Nanobody design against the MTH1187 family thiamine-binding protein of Ignisphaera aggregans

Target: MAIILELKVIPIGTSTTSLSSYIARVVESIARKGYSYILGPMGTVIEINTLDEVSLIVEDVVKCMREQGVDRVLIHVYIDVRFDKDMKPLDKVKSVEEKLKV

Starting nanobody, numbered sequentially along the chain: EVQLVESGGGLVQPGGSLRLSCAASGRTSSINAMAWFRQAPGQEREFVAGIHWSNGYTLYADSVRGRFTNSRDNSKNTLYLQMNSLRAEDTAVYYCAAVTSPWVNLFNPNESDFYWGQGTLVTVSS

A model of the two together, with the target as the first chain:
Amino acid sequence: MAIILELKVIPIGTSTTSLSSYIARVVESIARKGYSYILGPMGTVIEINTLDEVSLIVEDVVKCMREQGVDRVLIHVYIDVRFDKDMKPLDKVKSVEEKLKV
Amino acid sequence: EVQLVESGGGLVQPGGSLRLSCAASGRTSSINAMAWFRQAPGQEREFVAGIHWSNGYTLYADSVRGRFTNSRDNSKNTLYLQMNSLRAEDTAVYYCAAVTSPWVNLFNPNESDFYWGQGTLVTVSS
């Protein structure tokens, strides 16, 4: 089973016309946790192992926005599940996070 | 298929500045991201800073945020690292890396997806 998460994060009420600084910090959080991702103009596509990870990623987005002083955020989540493919990235994710924490 | 050559390393005093360069050659149109890593003696290689090539989104390790600036010159396919307020703990061999896979993780280099330079030594000492 392969699971692809498409994540679009829209900070609301910010004074800037650019989202790049807010989204860069979200991408850092995703990368630090060891996920593989594609960074596109409309959002971030993330390869995940289990559906439980969706809630964890969304919680991290909310935390990241609050840390940057954002008072309101809109989060779009699209989930693509493929039953004809089997992937196993979870062990690599945990190992990388432990090795990159210095 | 992608070759990377780092330069700009050297000896500098604490509080000083240094600018590293990484020139990419070969199939540079396939590059999706470039990054700097560093490795101190007896330590694992750690992420320093990286840029997603298509949109310029820049990521930093917490230990260097505010002191180091990652930038690029698209006309020369060159990645730069401006290092300010250098400290003794910044002493390391600095490696340039390039990623050609559409799937990336700049903090977790994948052996098959990353191209590496030879490294350039930075020593911060009085």

All structures and changes in binding described here come from computation, not measurement.

1. Q: The binder's Pro102, in CDR3, only grazes target Tyr37 and Ile38. What does proline 102 to isoleucine do? A: Predicted affinity rises, and this design becomes the parent, the running best on which the next step is made. Ile102 rests against target Ile38 and Val93, probably filling a hydrophobic patch that proline hardly reaches.

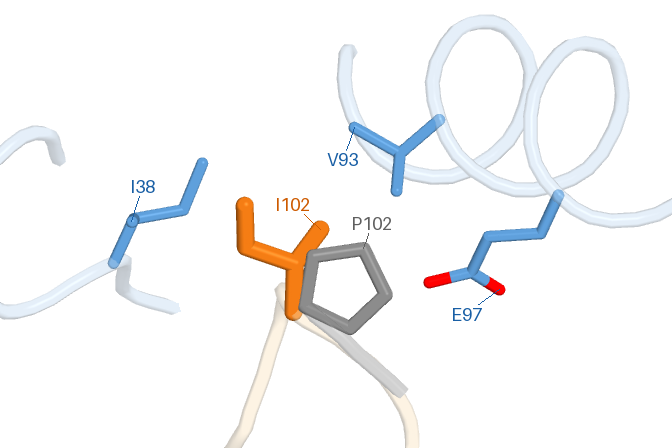
Proline 102 to isoleucine, with the old side chain gray, the new one orange, and target Ile38, Val93 and Glu97 blue. Dashes in these pictures mark polar contacts in a single prediction; a bond that most other predictions lack is treated as absent in the text.

2. Q: Binder Tyr57, in CDR2, lies against target Ser20, Ile23 and Leu39. How does tyrosine 57 to valine fare? A: It ranks better and is carried forward. Valine gives up Ser20 and Ile23, keeps Leu39 and gains target Ala24. A branched aliphatic side chain may fit between this helix and strand more easily than a ring.

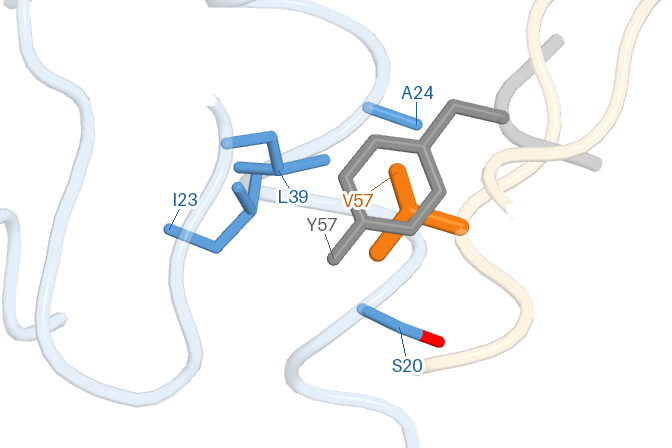
Tyrosine 57 to valine, with target Ser20, Ile23, Ala24 and Leu39.

3. Q: Binder Thr58 skims target Ala24 and Glu28. What follows from threonine 58 to isoleucine? A: Computed binding hardly moves, so the parent stays. Isoleucine is just as marginal to the interface, and a new contact between binder Asn55 and target Leu39 brings no evident benefit.

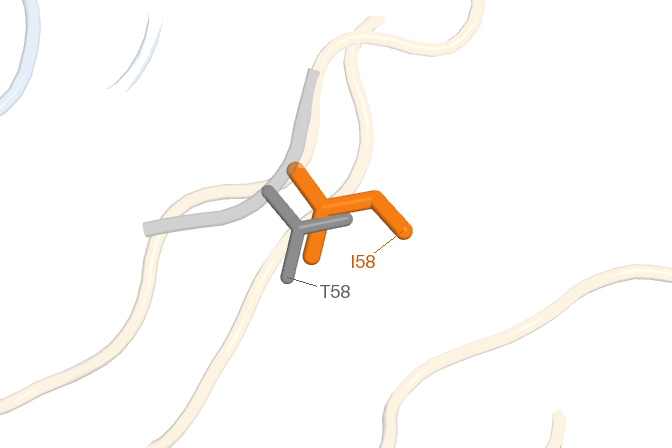
Threonine 58 to isoleucine, with no target residue near enough to draw.

4. Q: Binder Leu59 sits on the target helix at Ala24, Val27 and Glu28. What about leucine 59 to isoleucine? A: Predicted affinity falls, and leucine stays. Ile59 loses Ala24, and contacts shift elsewhere, with binder Arg65 no longer resting on target Arg25. Branching nearer the backbone may suit this stretch of helix less well.

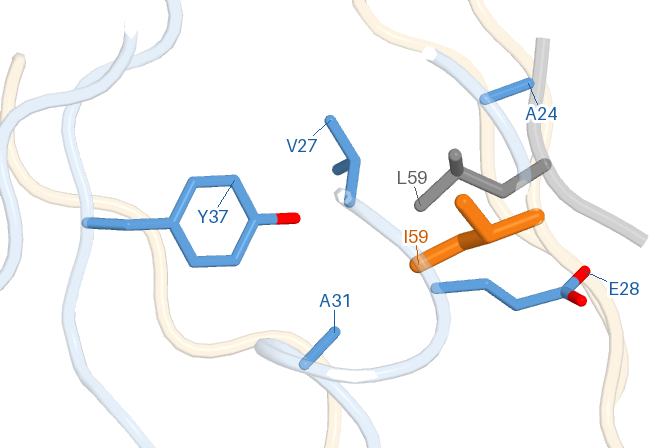
Leucine 59 to isoleucine, with target Ala24, Val27 and Glu28.

5. Q: Binder Thr58 skims target Ala24 and Glu28, while binder Leu106 brushes target Tyr37. How do threonine 58 to valine and leucine 106 to isoleucine fare together? A: The design ranks far worse and is dropped. The contacts are essentially unchanged and do not explain this. Step 3 hints that position 58 is tolerant, but neither replacement is isolated here.

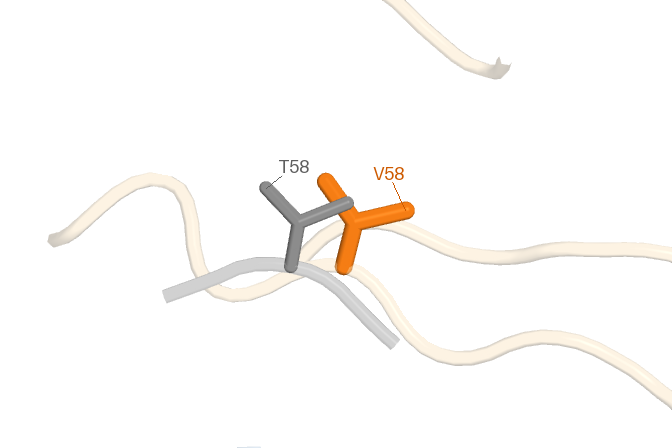
Threonine 58 to valine, with no target residue in drawing range.

6. Q: Binder Leu106 has only that light contact with target Tyr37. What does leucine 106 to glutamate do alone? A: Computed binding goes down sharply, and the parent stands. Glu106 lies against Tyr37 and hydrogen-bonds to it, but binder Leu59 loses target Ala24 and binder Phe107 loses target Glu28. Leucine may support the loop's shape, and partly burying a charge could cost more than a hydrogen bond repays.

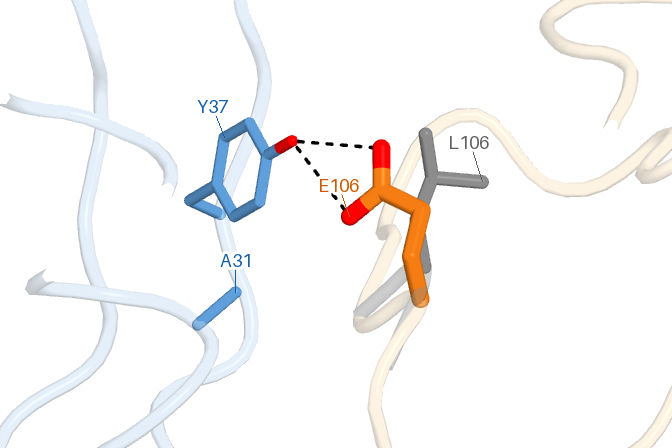
Leucine 106 to glutamate, with target Ala31 and Tyr37.

7. Q: Binder Val104 leans on target Tyr37, and their backbones share a hydrogen bond. What is the effect of valine 104 to alanine? A: It is expected to reduce affinity and is not kept. The backbone bond survives but the side-chain contact goes, suggesting that valine's extra bulk matters.

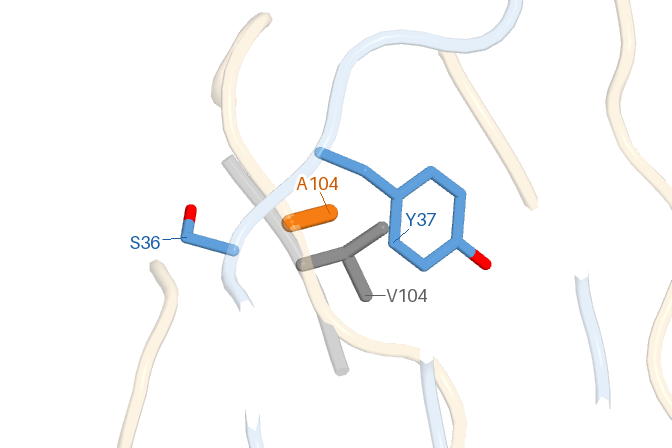
Valine 104 to alanine, with target Ser36 and Tyr37.

8. Q: Binder Leu106 brushes target Tyr37, and binder Asn110 has no lasting target contact. What comes of leucine 106 to phenylalanine with asparagine 110 to valine? A: The pair ranks worse and is set aside. Neither new residue gains a contact. Binder Asn105 switches hydrogen-bond partners, while binder Leu59 and Arg65 lose their close fit to target Ala24 and Arg25, respectively. A shifted fit may be responsible, but neither replacement can be singled out.

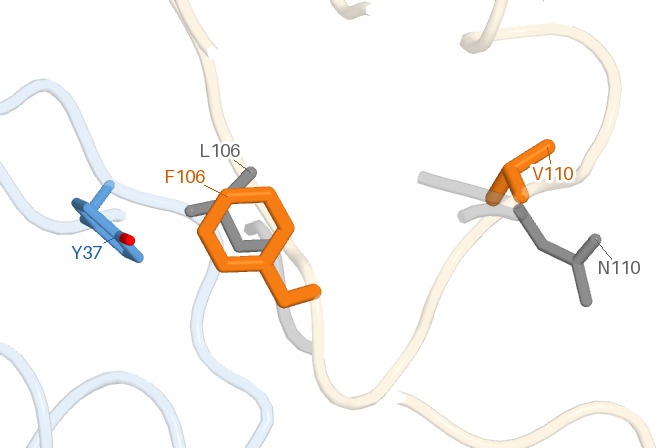
Leucine 106 to phenylalanine and asparagine 110 to valine, with target Tyr37.

9. Q: Binder Val57 touches target Ala24 and Leu39. How does valine 57 to isoleucine compare? A: It ranks about level, so valine remains. Isoleucine keeps both contacts and adds target Ser20 and Ile23. Tyrosine also reaches those residues, so they seem to contribute little.

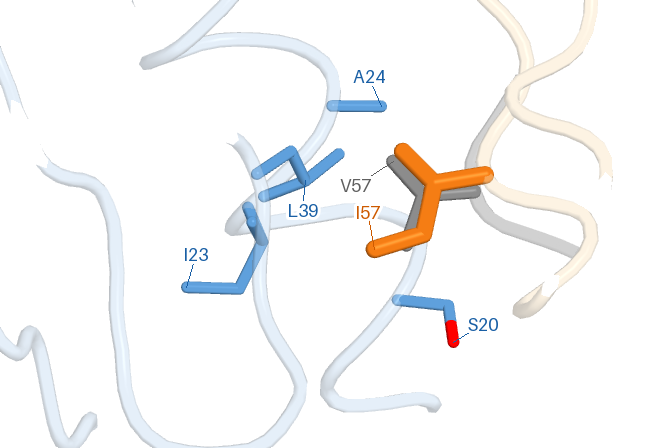
Valine 57 to isoleucine, with target Ser20, Ile23, Ala24 and Leu39.

10. Q: Binder Asn55 lightly meets target Leu39 and Gly40, and binder Glu111 grazes target Ser36. What do asparagine 55 to threonine and glutamate 111 to glutamine do together? A: Computed binding goes up, and both enter the parent. Thr55 settles against Gly40, while Gln111 has no steady target contact. Either the closer fit or the removal of a negative charge could account for the gain.

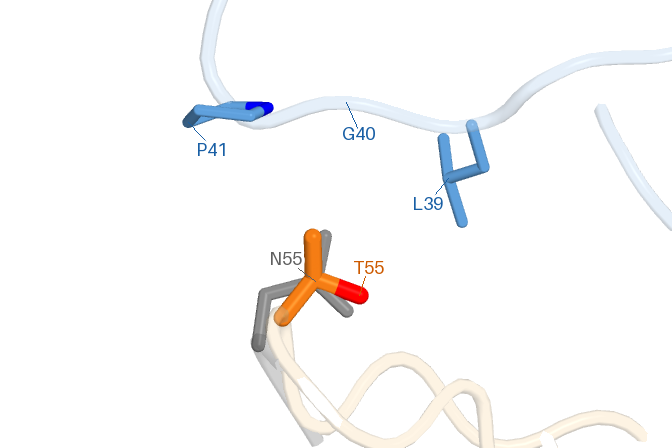
Asparagine 55 to threonine, with target Leu39, Gly40 and Pro41.

11. Q: Binder Thr58 still skims target Ala24 and Glu28. How does threonine 58 to isoleucine fare in this parent? A: Predicted affinity is again about unchanged, and threonine stays. Isoleucine makes the same faint contacts, so its added hydrophobic surface probably goes unused.

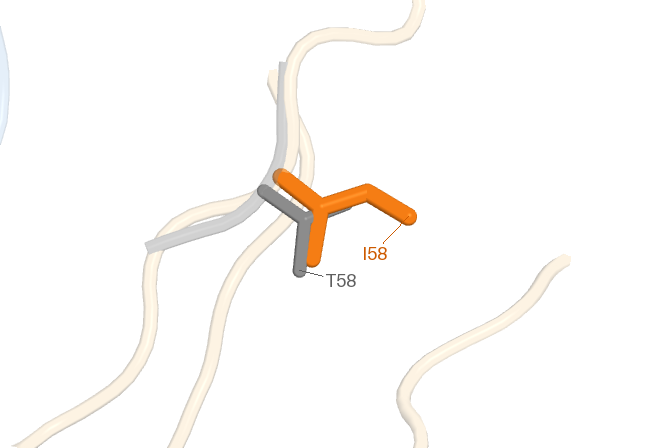
Threonine 58 to isoleucine, with no target residue close enough to show.

12. Q: Binder Ser101 has no steady target contact, and binder Ile102 now rests only on target Ile38. What about serine 101 to lysine with isoleucine 102 to tryptophan? A: The design ranks alongside the parent and is not adopted. Lys101 finds no steady partner and Trp102 still meets just Ile38, so the extra size apparently adds little.

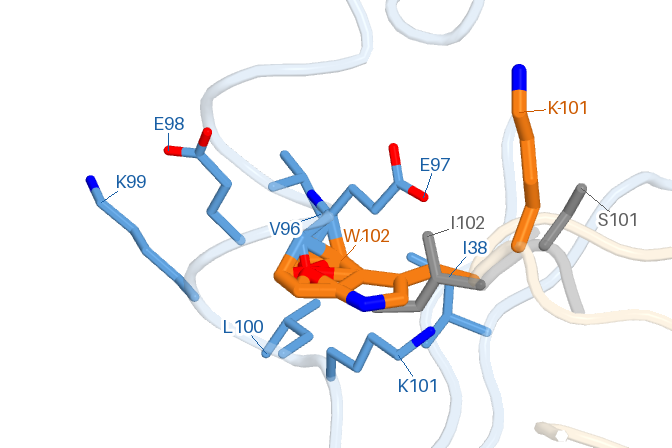
Serine 101 to lysine and isoleucine 102 to tryptophan, with target Ile38 and the target's Val96 through Lys101.

13. Q: Binder Ser54, in CDR2, makes no lasting contact with the target. What does serine 54 to proline change? A: Computed binding holds about steady, and the parent is retained. Proline also lacks a target contact, and the loop seems to tolerate its stiffer backbone.

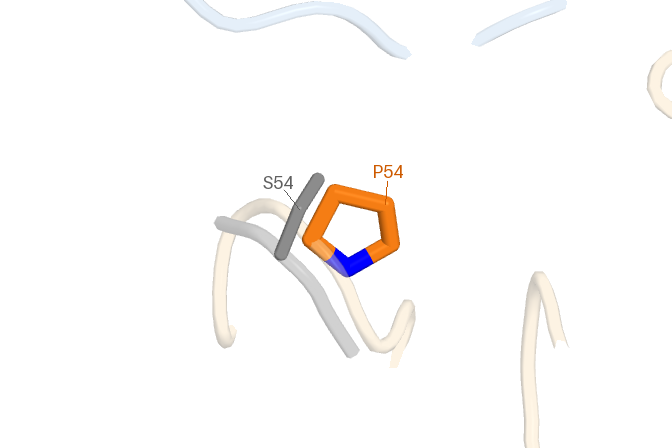
Serine 54 to proline, with no target residue near enough to draw.

14. Q: Binder Phe107 covers target Glu28, Ala31 and Arg32. How does phenylalanine 107 to leucine fare? A: It is expected to hurt binding, so phenylalanine stays. Leucine keeps Ala31 and Arg32 but loses Glu28, although binder Gln111 gains a hydrogen bond to the backbone of target Gly34. The broad ring probably spans this helix face better.

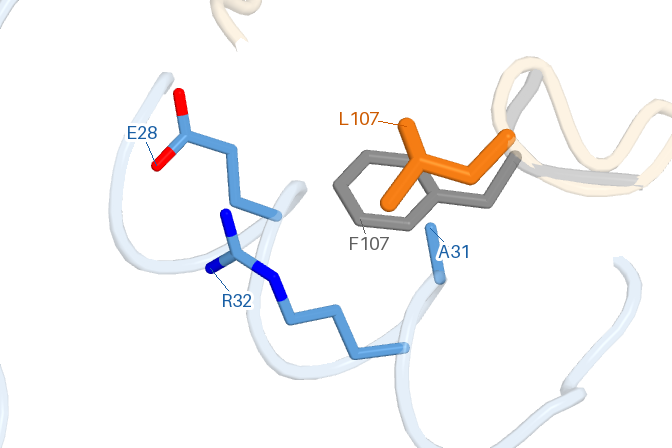
Phenylalanine 107 to leucine, with target Glu28, Ala31 and Arg32.

15. Q: Binder Ser112 has no stable target contact. What follows from serine 112 to glycine? A: The ranking is much the same, and the parent stays. Glycine makes no steady contact either. Binder Gln111 gains hydrogen bonds to the backbone of target Gly34 and Ser36, which may merely replace bonds to water.

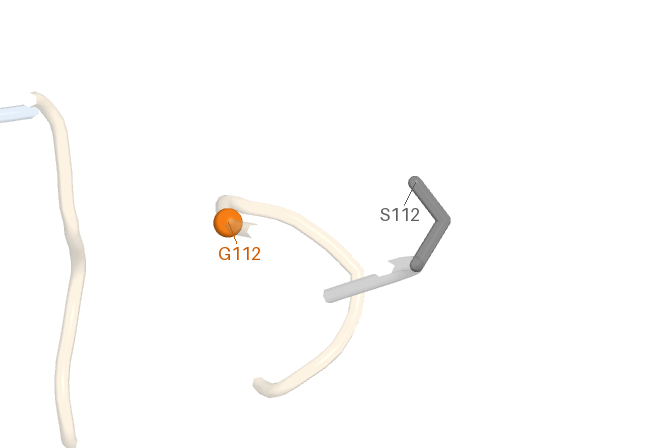
Serine 112 to glycine, with no target residue in drawing range.

16. Q: Binder Asn105 nestles against target Ala31 and Tyr35 and hydrogen-bonds to their backbones. What does asparagine 105 to glycine do? A: Predicted affinity falls, and asparagine is kept. Glycine only grazes target Tyr35 and Tyr37, and binder Phe107 loses target Glu28. The amide likely anchors this part of CDR3.

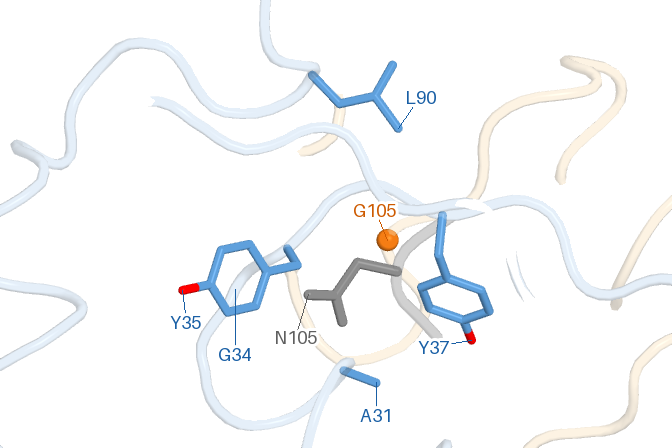
Asparagine 105 to glycine, with target Ala31, Gly34, Tyr35 and Tyr37.

17. Q: Binder Ser101 lacks a steady partner on the target. What is the effect of serine 101 to tyrosine? A: Computed binding is about the same, and serine remains. Tyrosine reaches target Val93, but this contact may be too peripheral to matter.

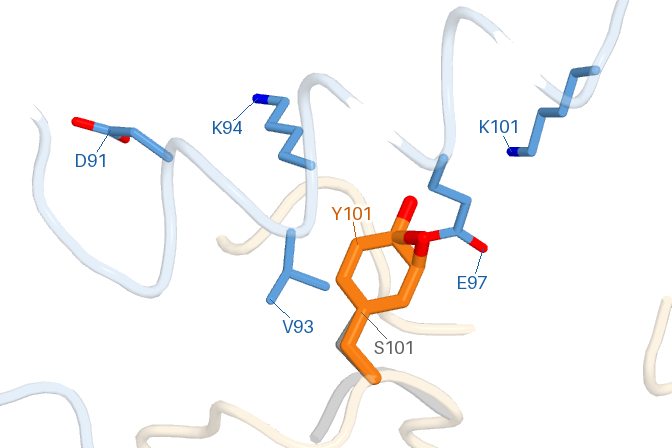
Serine 101 to tyrosine, with target Asp91, Val93, Lys94 and Glu97.

The best design is that of step 10, which ranks far better than the start and has a confidently predicted interface. It carries proline 102 to isoleucine, tyrosine 57 to valine, asparagine 55 to threonine and glutamate 111 to glutamine.

Final nanobody: EVQLVESGGGLVQPGGSLRLSCAASGRTSSINAMAWFRQAPGQEREFVAGIHWSTGVTLYADSVRGRFTNSRDNSKNTLYLQMNSLRAEDTAVYYCAAVTSIWVNLFNPNQSDFYWGQGTLVTVSS

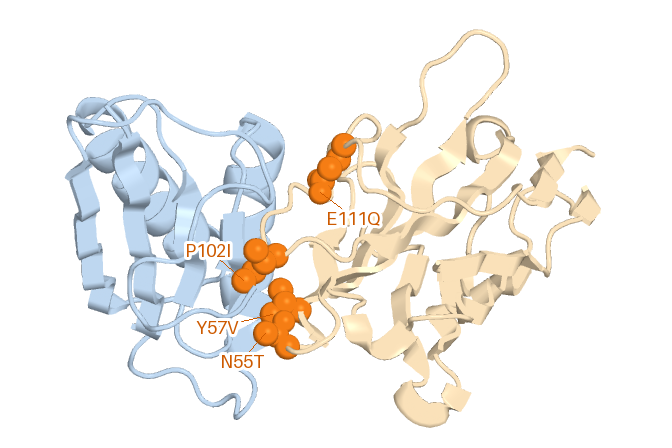
The whole final complex, with the target pale blue, the binder pale orange and the side chains that differ from the start as orange spheres.

The predictions favor a binder that covers both the target strand from Tyr37 to Gly40 and the helix from Ala24 to Arg32. Along the strand, they favor a sizeable hydrophobic residue at binder position 102 against target Ile38, and valine over alanine at 104 against target Tyr37. Binder Thr55 and Gln111 are supported only as a pair. Along the helix, they favor valine or isoleucine at binder position 57, leucine at 59 and phenylalanine at 107, with asparagine at 105 bonding to the target backbone.

Other modelled contacts are untested by replacement. Binder Trp103 fills a broad patch that includes target Ile4, Ile38 and Val45, and binder His52 hydrogen-bonds to target Tyr37. Binder Asp62 and Arg65 form salt bridges with target Arg32 and Glu28, respectively.

The predictions argue against shrinking binder residues 104, 105 or 107, and against tyrosine at 57 or isoleucine at 59. They also favor keeping binder Leu106 despite its faint contact: every design that replaces it ranks worse, and glutamate alone does so by a wide margin. The replacements tried at binder positions 54, 58, 101 and 112 bring no predicted gain, even when they add contacts.